# Edits to a minibinder for a GDSL-type esterase/lipase

The target was a GDSL-type esterase/lipase family protein from Bacilli, possibly a single domain of it.

Target sequence: MTNLVLFGDSITAGMTDGYPSPIFSNEIRKYFPNIEILNRGVPGDRTDLALSRIQADVIQSSPDIVTIFFGTNDVTDEGPDYQTFISNIKEMVTLIGIKKCILITPGITGISLQTTLS

Starting design, a 93-residue minibinder: MKKYLKPSGRDDGSPSITNTARKYDEETGEYYDLEFIYIYKNDPSSEITLEDYKEFMDQIKKKYGDDFALNPDLKEETFKIGDKSLTVRLRKR

Co-folded model of the target and the binder:
């Protein structure tokens, strides 16, 4: 059974009526048969804040695959500049291991899964 | 970290989804984890629908109130809808 960690913000958490929900995880599992999902979405999270929790929330779970989905909150005035945002993503990939990471970006019609590994 | 952070399916190989949300208690200034562990059939057509989620939330709220995440009596509870289950677990970090 594959162990998949979903690392992201409120979109990843599937926040519904003030609580996390399985809606995002349901879409992800369509790409992965026989999978255990640990959803580590945190509402309002940015790449700078997320780095402080990556050991406890991601690495200690010994994942086979990690999806990384941030950016929505990073573009706010409180968020990092673009170069820092990119550097934060690269640091996450380094800490997790490039072979395990899948980067997710929003699509025109919804959430798109991309297998970009750098 | 022990395997208990990596929930397994049922003995029949049923898959699971675990959502973990960190909540902040403004009165104590502490964070705590609220875990939602869903178990469903290993069948591509099976999922925890939005309607299932809302029914699970209604069951939790009926027992523990609308602010169940702050209810000290909620430590671990399992709710069922047919073959699907939700275990809600409150843990301090």
């Amino acid at each position: 059974m594959t162990n998949l960690v979903l690392f992201g913000d409120s979109i990843t958490a599937g926040m519904t009526d003030g609580y996390p929900s399985p809606i995002f995880s349901n879409e992800i599992r369509k790409y992965f048969p026989n999978i255990e999902i640990l959803n580590r979405g945190v509402p309002g999270d940015r790449t700078d804040l997320a780095l402080s929790r990556i050991q406890a929330d991601v690495i200690q779970s010994s994942p086979d695959i990690v999806t990384i989905f941030f950016g929505t909150n990073d573009v706010t005035d409180e968020g990092p500049d673009y170069q820092t945002f990119i550097s934060n993503i690269k640091e996450m990939v380094t800490l997790i291991g490039i072979k395990k990471c899948i980067l997710i970006t929003p699509g025109i019609t919804g959430i798109s899964l991309q297998t970009t590994l750098s | 970290m022990k395997k208990y952070l990596k929930p397994s399916g049922r003995d029949d190989g049923s898959p699971s989804i675990t959502n973990t949300a960190r909540k902040y208690d403004e009165e104590t200034g502490e964070y705590y984890d609220l875990e939602f562990i869903y178990i469903y059939k290993n069948d591509p057509s099976s999922e925890i629908t939005l309607e299932d989620y809302k029914e699970f939330m209604d069951q939790i709220k009926k027992k523990y109130g609308d602010d169940f995440a702050l209810n000290p009596d909620l430590k671990e509870e399992t709710f069922k809808i047919g073959d699907k289950s939700l275990t809600v677990r409150l843990r301090k970090r």

All structures and binding changes here were computed, not observed in experiments.

The binder's first strand ran alongside a target strand, with S16 and T18 forming backbone hydrogen bonds to target I37 and N39. Binder F36, Y38 and Y53 lay against the target loop spanning Y19 to P22, while binder Y40 met R29 on a target helix. The starting design served as the first lead.

## Y38→K

Put simply, Y38→K made the binder stick less tightly in the prediction. On the binder's second strand, the tyrosine had rested against target P22. The lysine design could not be placed reliably, but a flexible, charged chain is plausibly a poor partner for a proline ring.

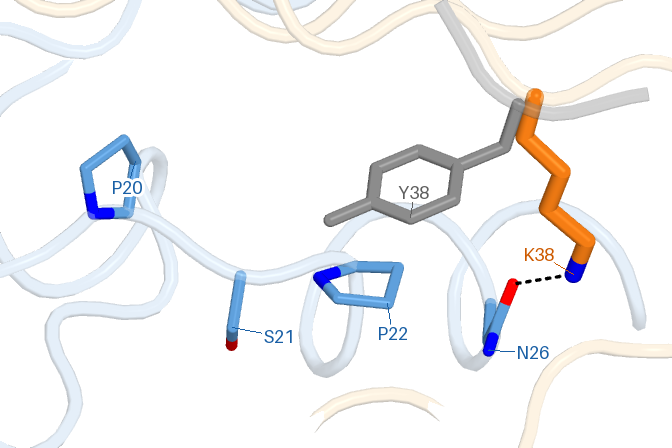
Y38→K near target P20, S21 and P22, with the old side chain gray, the new one orange and target residues blue. These views use one predicted model apiece and draw its polar contacts as dashes; the text goes by what most predictions agree on, which may be fewer bonds.

## N19→P

It seemed that N19→P left predicted affinity lower. Binder N19 had touched target P20 and N39 and hydrogen-bonded to the backbone of S21. No dependable pose emerged. Proline lacks both the side-chain amide and a backbone NH, so it may have disturbed the pairing strand.

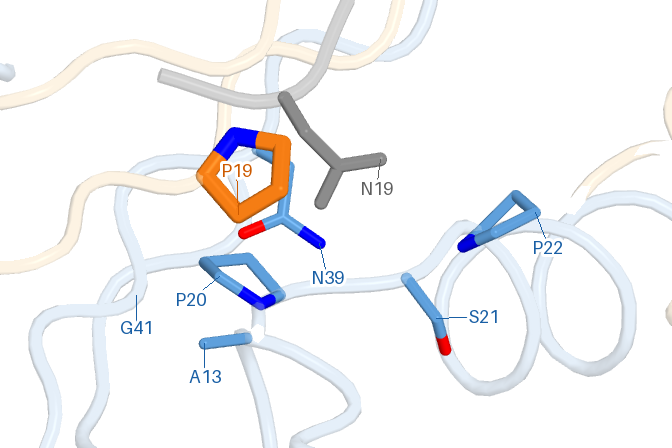
N19→P beside target A13, P20, S21 and N39.

## Y40→F + K54→P

The Y40→F + K54→P variant was predicted to bind less tightly than the current lead. Binder Y40 had lain against target R29 and hydrogen-bonded to it, while K54 had no steady contact. The new pose was uncertain. Proline could have disrupted the binder's helix, but the two edits were not separated.

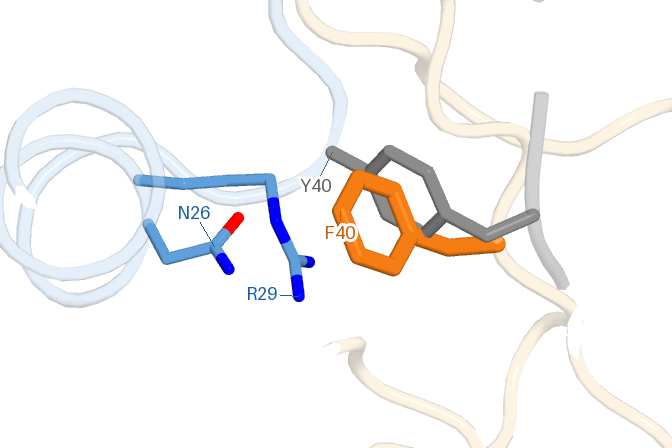
Y40→F near target N26 and R29.

## Y38→I

Against the current lead, Y38→I came out worse in predicted binding. The model could not settle where this design sat. Isoleucine is hydrophobic and suits strands, so those properties alone apparently could not replace a flat ring against target P22.

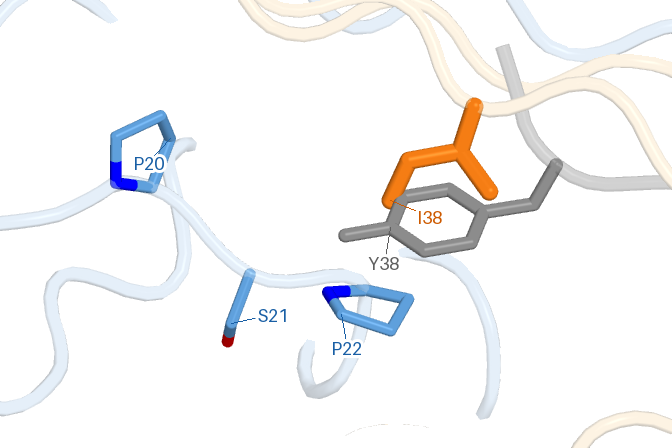
Y38→I near target P20, S21 and P22.

## G9→D + Y38→F

The binder bearing G9→D + Y38→F was expected to engage the target more tightly than the current lead. Binder D9 lost the glycine's backbone hydrogen bond to target E36, while F38 kept the contact with P22. Elsewhere, binder P15 reached target M1, and binder N19 bonded to the backbone of target A13.

Together with the lysine and isoleucine results, this suggested that position 38 needed a ring but could spare the hydroxyl. Neither edit could be credited alone, and both were carried forward.

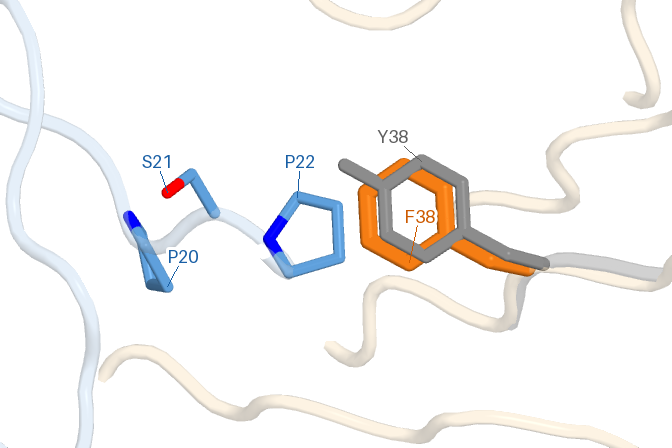
Y38→F beside target P20, S21 and P22.

## D66→S

With D66→S, modelled binding dropped. Aspartate and serine in this binder loop both only grazed target Y19, and binder T20 regained a hydrogen bond to target R40. These contacts did not explain the decline.

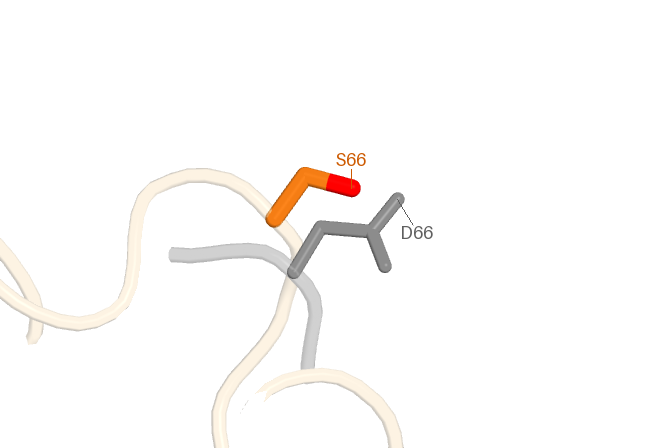
D66→S, with no target residue close enough to draw.

## P7→I

In plain terms, P7→I made the predicted grip far weaker. The proline, in the binder's opening loop, had lain against target L38, and the variant had no trustworthy pose. Proline restricts the backbone, so it may have held this loop in a useful shape.

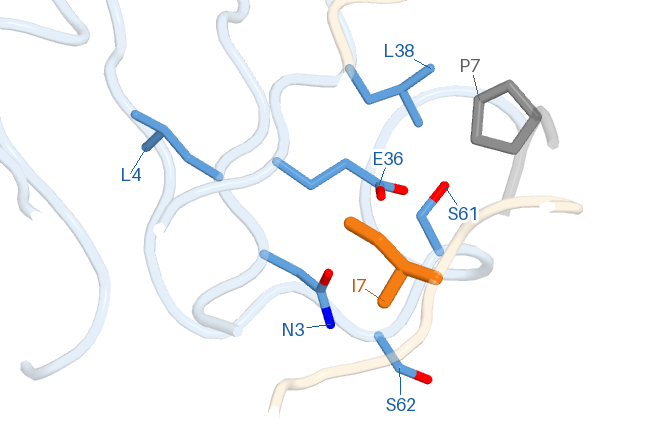
P7→I, with the variant laid onto the earlier design's pose, near target L4, E36 and L38.

## A21→Y + Y40→F

A21→Y + Y40→F appeared to leave computed affinity higher. Binder A21 had touched only target P20, whereas tyrosine covered both Y19 and P20, plausibly a good match of ring against rings. Binder F40 gave up the hydrogen bond to target R29 but stayed against it. Binder I17 also reached R29, and binder S8 and T20 gained hydrogen bonds to target E36 and R40.

The pair became part of the lead, with their separate shares unknown. F40 was evidently tolerable, which cast more suspicion on K54→P in the earlier pairing.

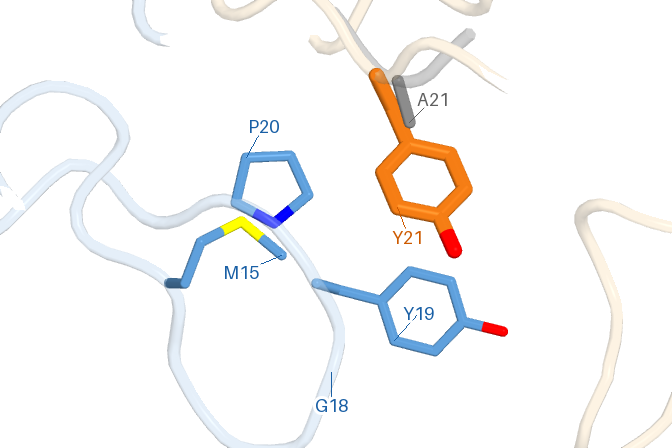
A21→Y beside target M15, Y19 and P20.

## P15→I

The P15→I variant bound more tightly than the current lead, according to the model. At the start of the binder's first strand, proline had touched target M1. Isoleucine instead nestled against target N34, I35 and E36, although binder S8 lost its bond to E36. A branched, strand-favoring residue probably fitted the end of the paired strands better. This edit was kept.

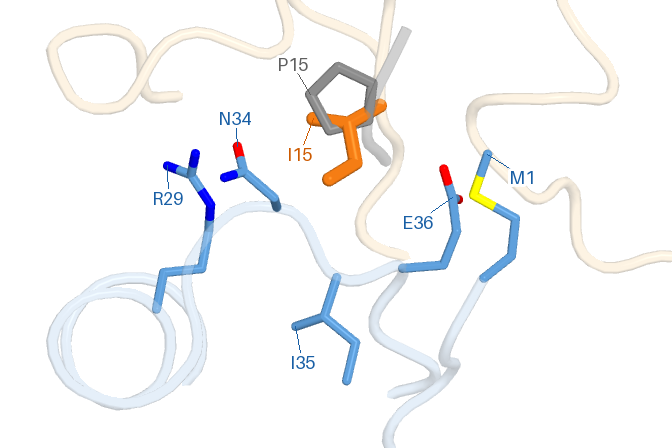
P15→I near target M1, N34, I35 and E36.

## P7→I + N19→V

Compared with the current lead, P7→I + N19→V fared far worse in the prediction. Binder P7 had now been resting on target E36, and N19 had bonded to the backbone of target A13 while touching P20 and N39. The variant's placement was unresolved. Valine cannot make that side-chain bond, but P7→I had already been costly alone, so valine's share was unclear.

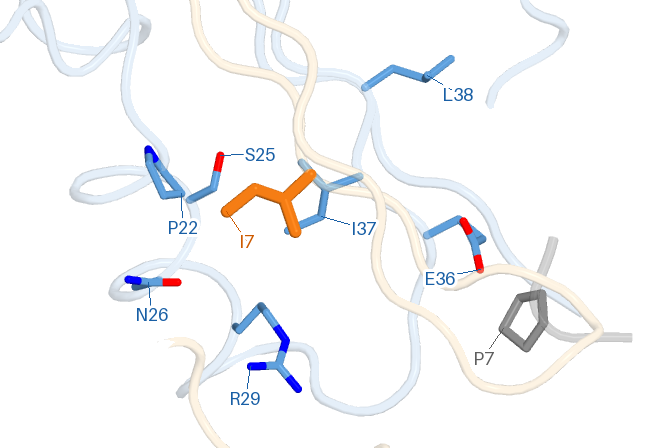
P7→I, with the variant laid onto the earlier design's pose, near target E36, I37 and L38.

## P7→I

The binder bearing only P7→I was predicted to engage the target far less tightly than the current lead. The pose shifted, and position 7 moved from target E36 to N34. Binder I15 left target I35 and E36 and picked up R29, which binder I17 lost. This supported the inference that the proline helped keep the neighboring strand in place.

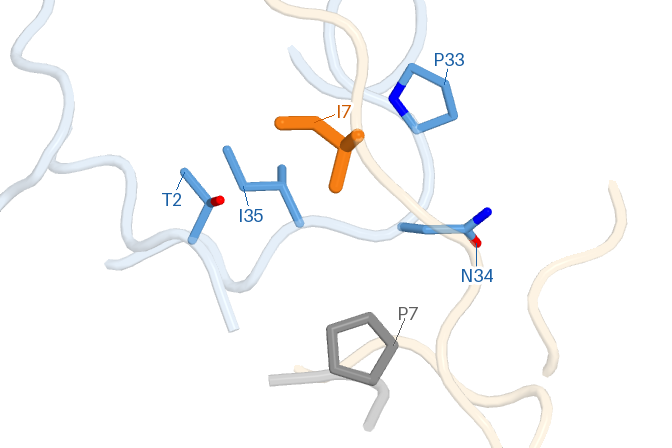
P7→I, with the old binder laid onto the new pose, near target P33, N34 and I35.

## I17→W + T20→Q

When I17→W + T20→Q was tried, computed binding fell sharply. Binder I17 had sat among target P22, S25, R29 and I37. Binder T20 had paired with the backbone of target N39 and hydrogen-bonded to R40. No reliable pose was found. Tryptophan may have been too bulky for that niche, though glutamine could also have contributed.

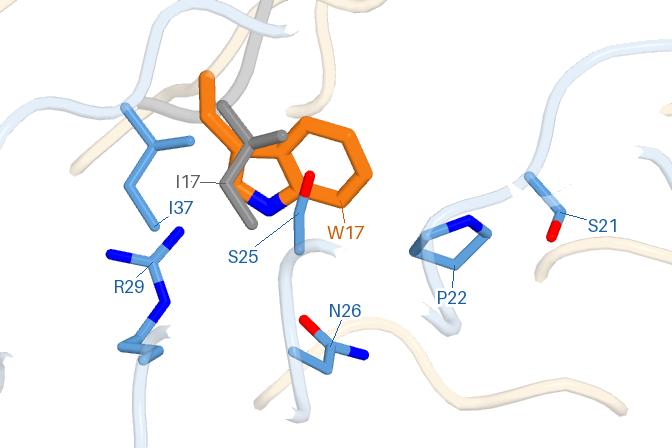
I17→W among target P22, S25, R29 and I37.

## A69→P + L90→R

Simply stated, A69→P + L90→R loosened the binder's predicted hold. Binder position 69 went from brushing target Y19 to resting against it, while neither residue at 90 made steady contact. Binder D9 reached target M1, but binder T20 lost its backbone pairing with target N39, which may have outweighed the gains.

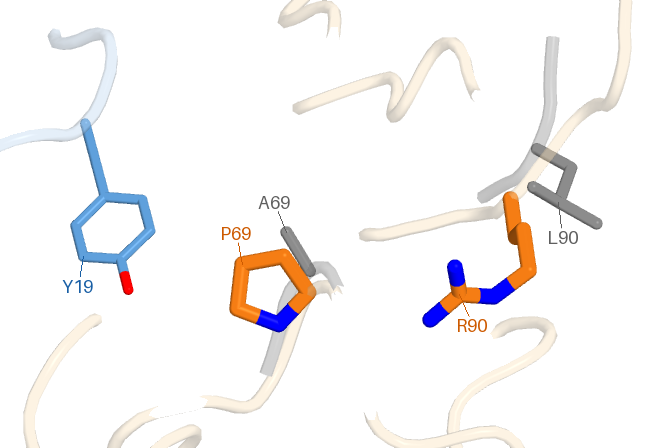
A69→P + L90→R, shown with target Y19.

## F40→Y + Y53→W

F40→Y + Y53→W seemed to leave modelled affinity far lower. The restored binder Y40 only skimmed target N26 and R29. On the binder's helix, Y53 had hydrogen-bonded to the backbone of target T16, Y19 and P20. Tryptophan kept only the P20 bond and stopped touching T16.

Despite new contacts elsewhere, binder I15 also lost target N34, I35 and E36. Earlier leads had tolerated Y40, so losing the hydroxyl at 53 was a likely, though unisolated, cause.

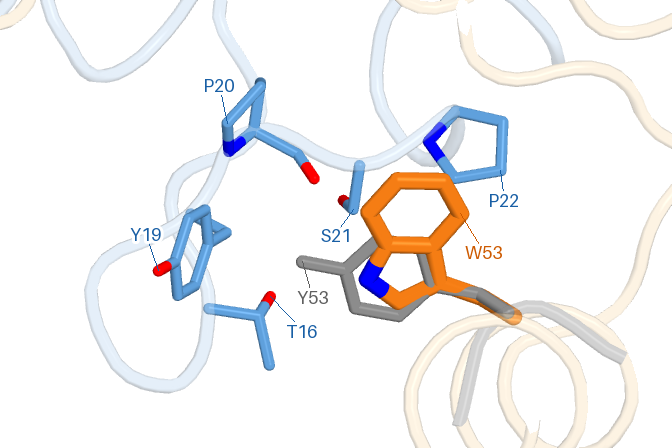
Y53→W against target T16, Y19, P20 and P22.

## A69→P

The A69→P variant was computed to bind far less tightly than the current lead. Proline again pressed against target Y19, and binder N42 bonded to target N34, but binder I15 lost its contacts with N34 through E36. Stiffening this loop may have altered how the whole binder sat. The contacts did not explain why the loss had been smaller alongside L90→R.

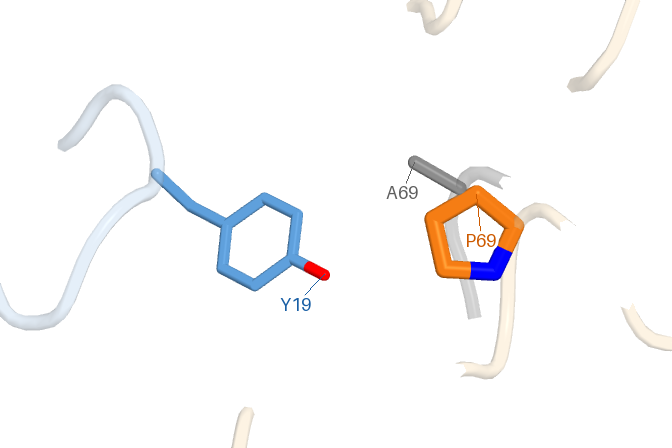
A69→P beside target Y19.

## R10→V + E47→Y

Measured against the current lead in the model, R10→V + E47→Y did far worse. Valine removed binder R10's salt bridge to target E36. Binder Y47 kept the glutamate's contact with target N26 and added R29. Binder I15 and S16 also met R29, with I15 leaving N34 through E36. Either a lost charge anchor or the added ring could have displaced the strand.

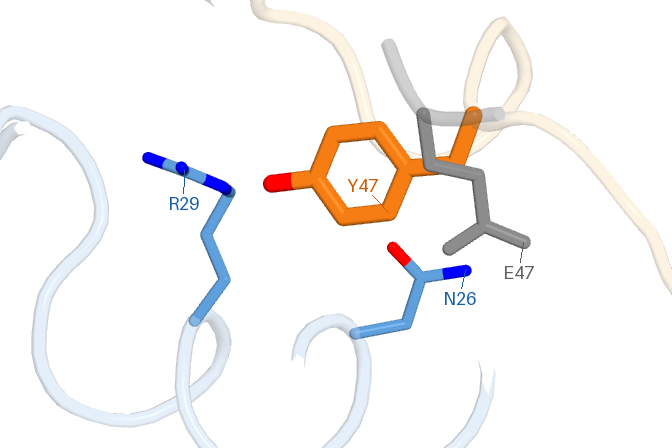
E47→Y near target N26 and R29.

## N19→W + K61→F

The binder bearing N19→W + K61→F was expected to engage the target much less tightly than the current lead. Binder N19 had bonded to the backbone of target A13, and K61, on the helix, had lain against target Y19. The new pose remained doubtful. Crowding by tryptophan was plausible, though the phenylalanine's role was unknown.

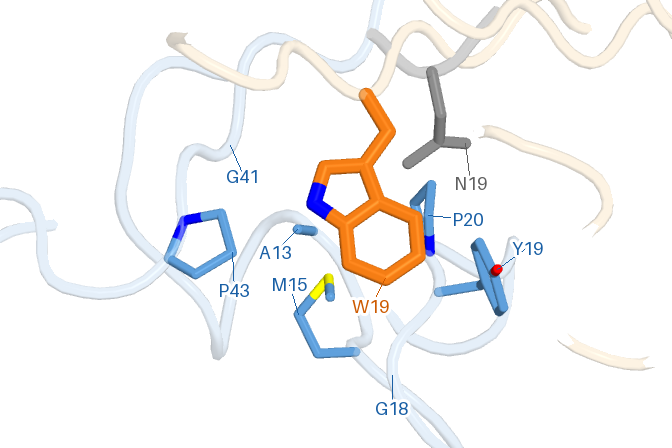
N19→W, with the variant laid onto the earlier design's pose, near target A13, Y19, P20 and G41.

## The final design and what the target wants

The best design carried G9→D + P15→I + A21→Y + Y38→F + Y40→F. It was predicted to bind far better than the start, with a confidently modelled interface.

Final design: MKKYLKPSDRDDGSISITNTYRKYDEETGEYYDLEFIFIFKNDPSSEITLEDYKEFMDQIKKKYGDDFALNPDLKEETFKIGDKSLTVRLRKR

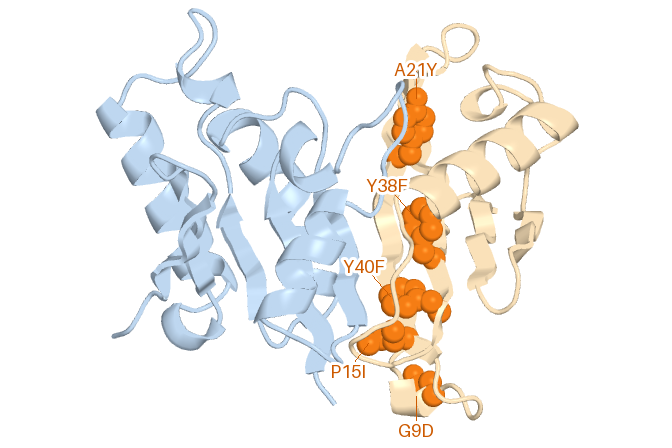
The final complex, with the target pale blue, the binder pale orange and side chains that differ from the start as orange spheres.

The predictions favored a binder strand paired with target I37 and N39 through S16, T18 and T20. Along it, they favored branched hydrophobic side chains at 15, against target N34 to E36, and at 17, between the target's helix and strand. A small polar residue suited 19, where every design replacing asparagine fared worse. Before the strand, they favored keeping P7 and, less certainly, the R10 salt bridge to target E36.

The target's Y19 to P22 loop appeared to want rings: binder Y21, F36, F38 and Y53, whose hydroxyl could reach the target backbone. Binder F40 covered target R29 without needing a hydrogen bond.

The predictions disfavored lysine or isoleucine at binder position 38, serine at 66, and proline at 19 or 69. Tryptophan at 17, 19 or 53 and proline at 54 were also suspect, though tested only in pairs. Extra local contacts were generally a poor trade when the first strand lost its seat.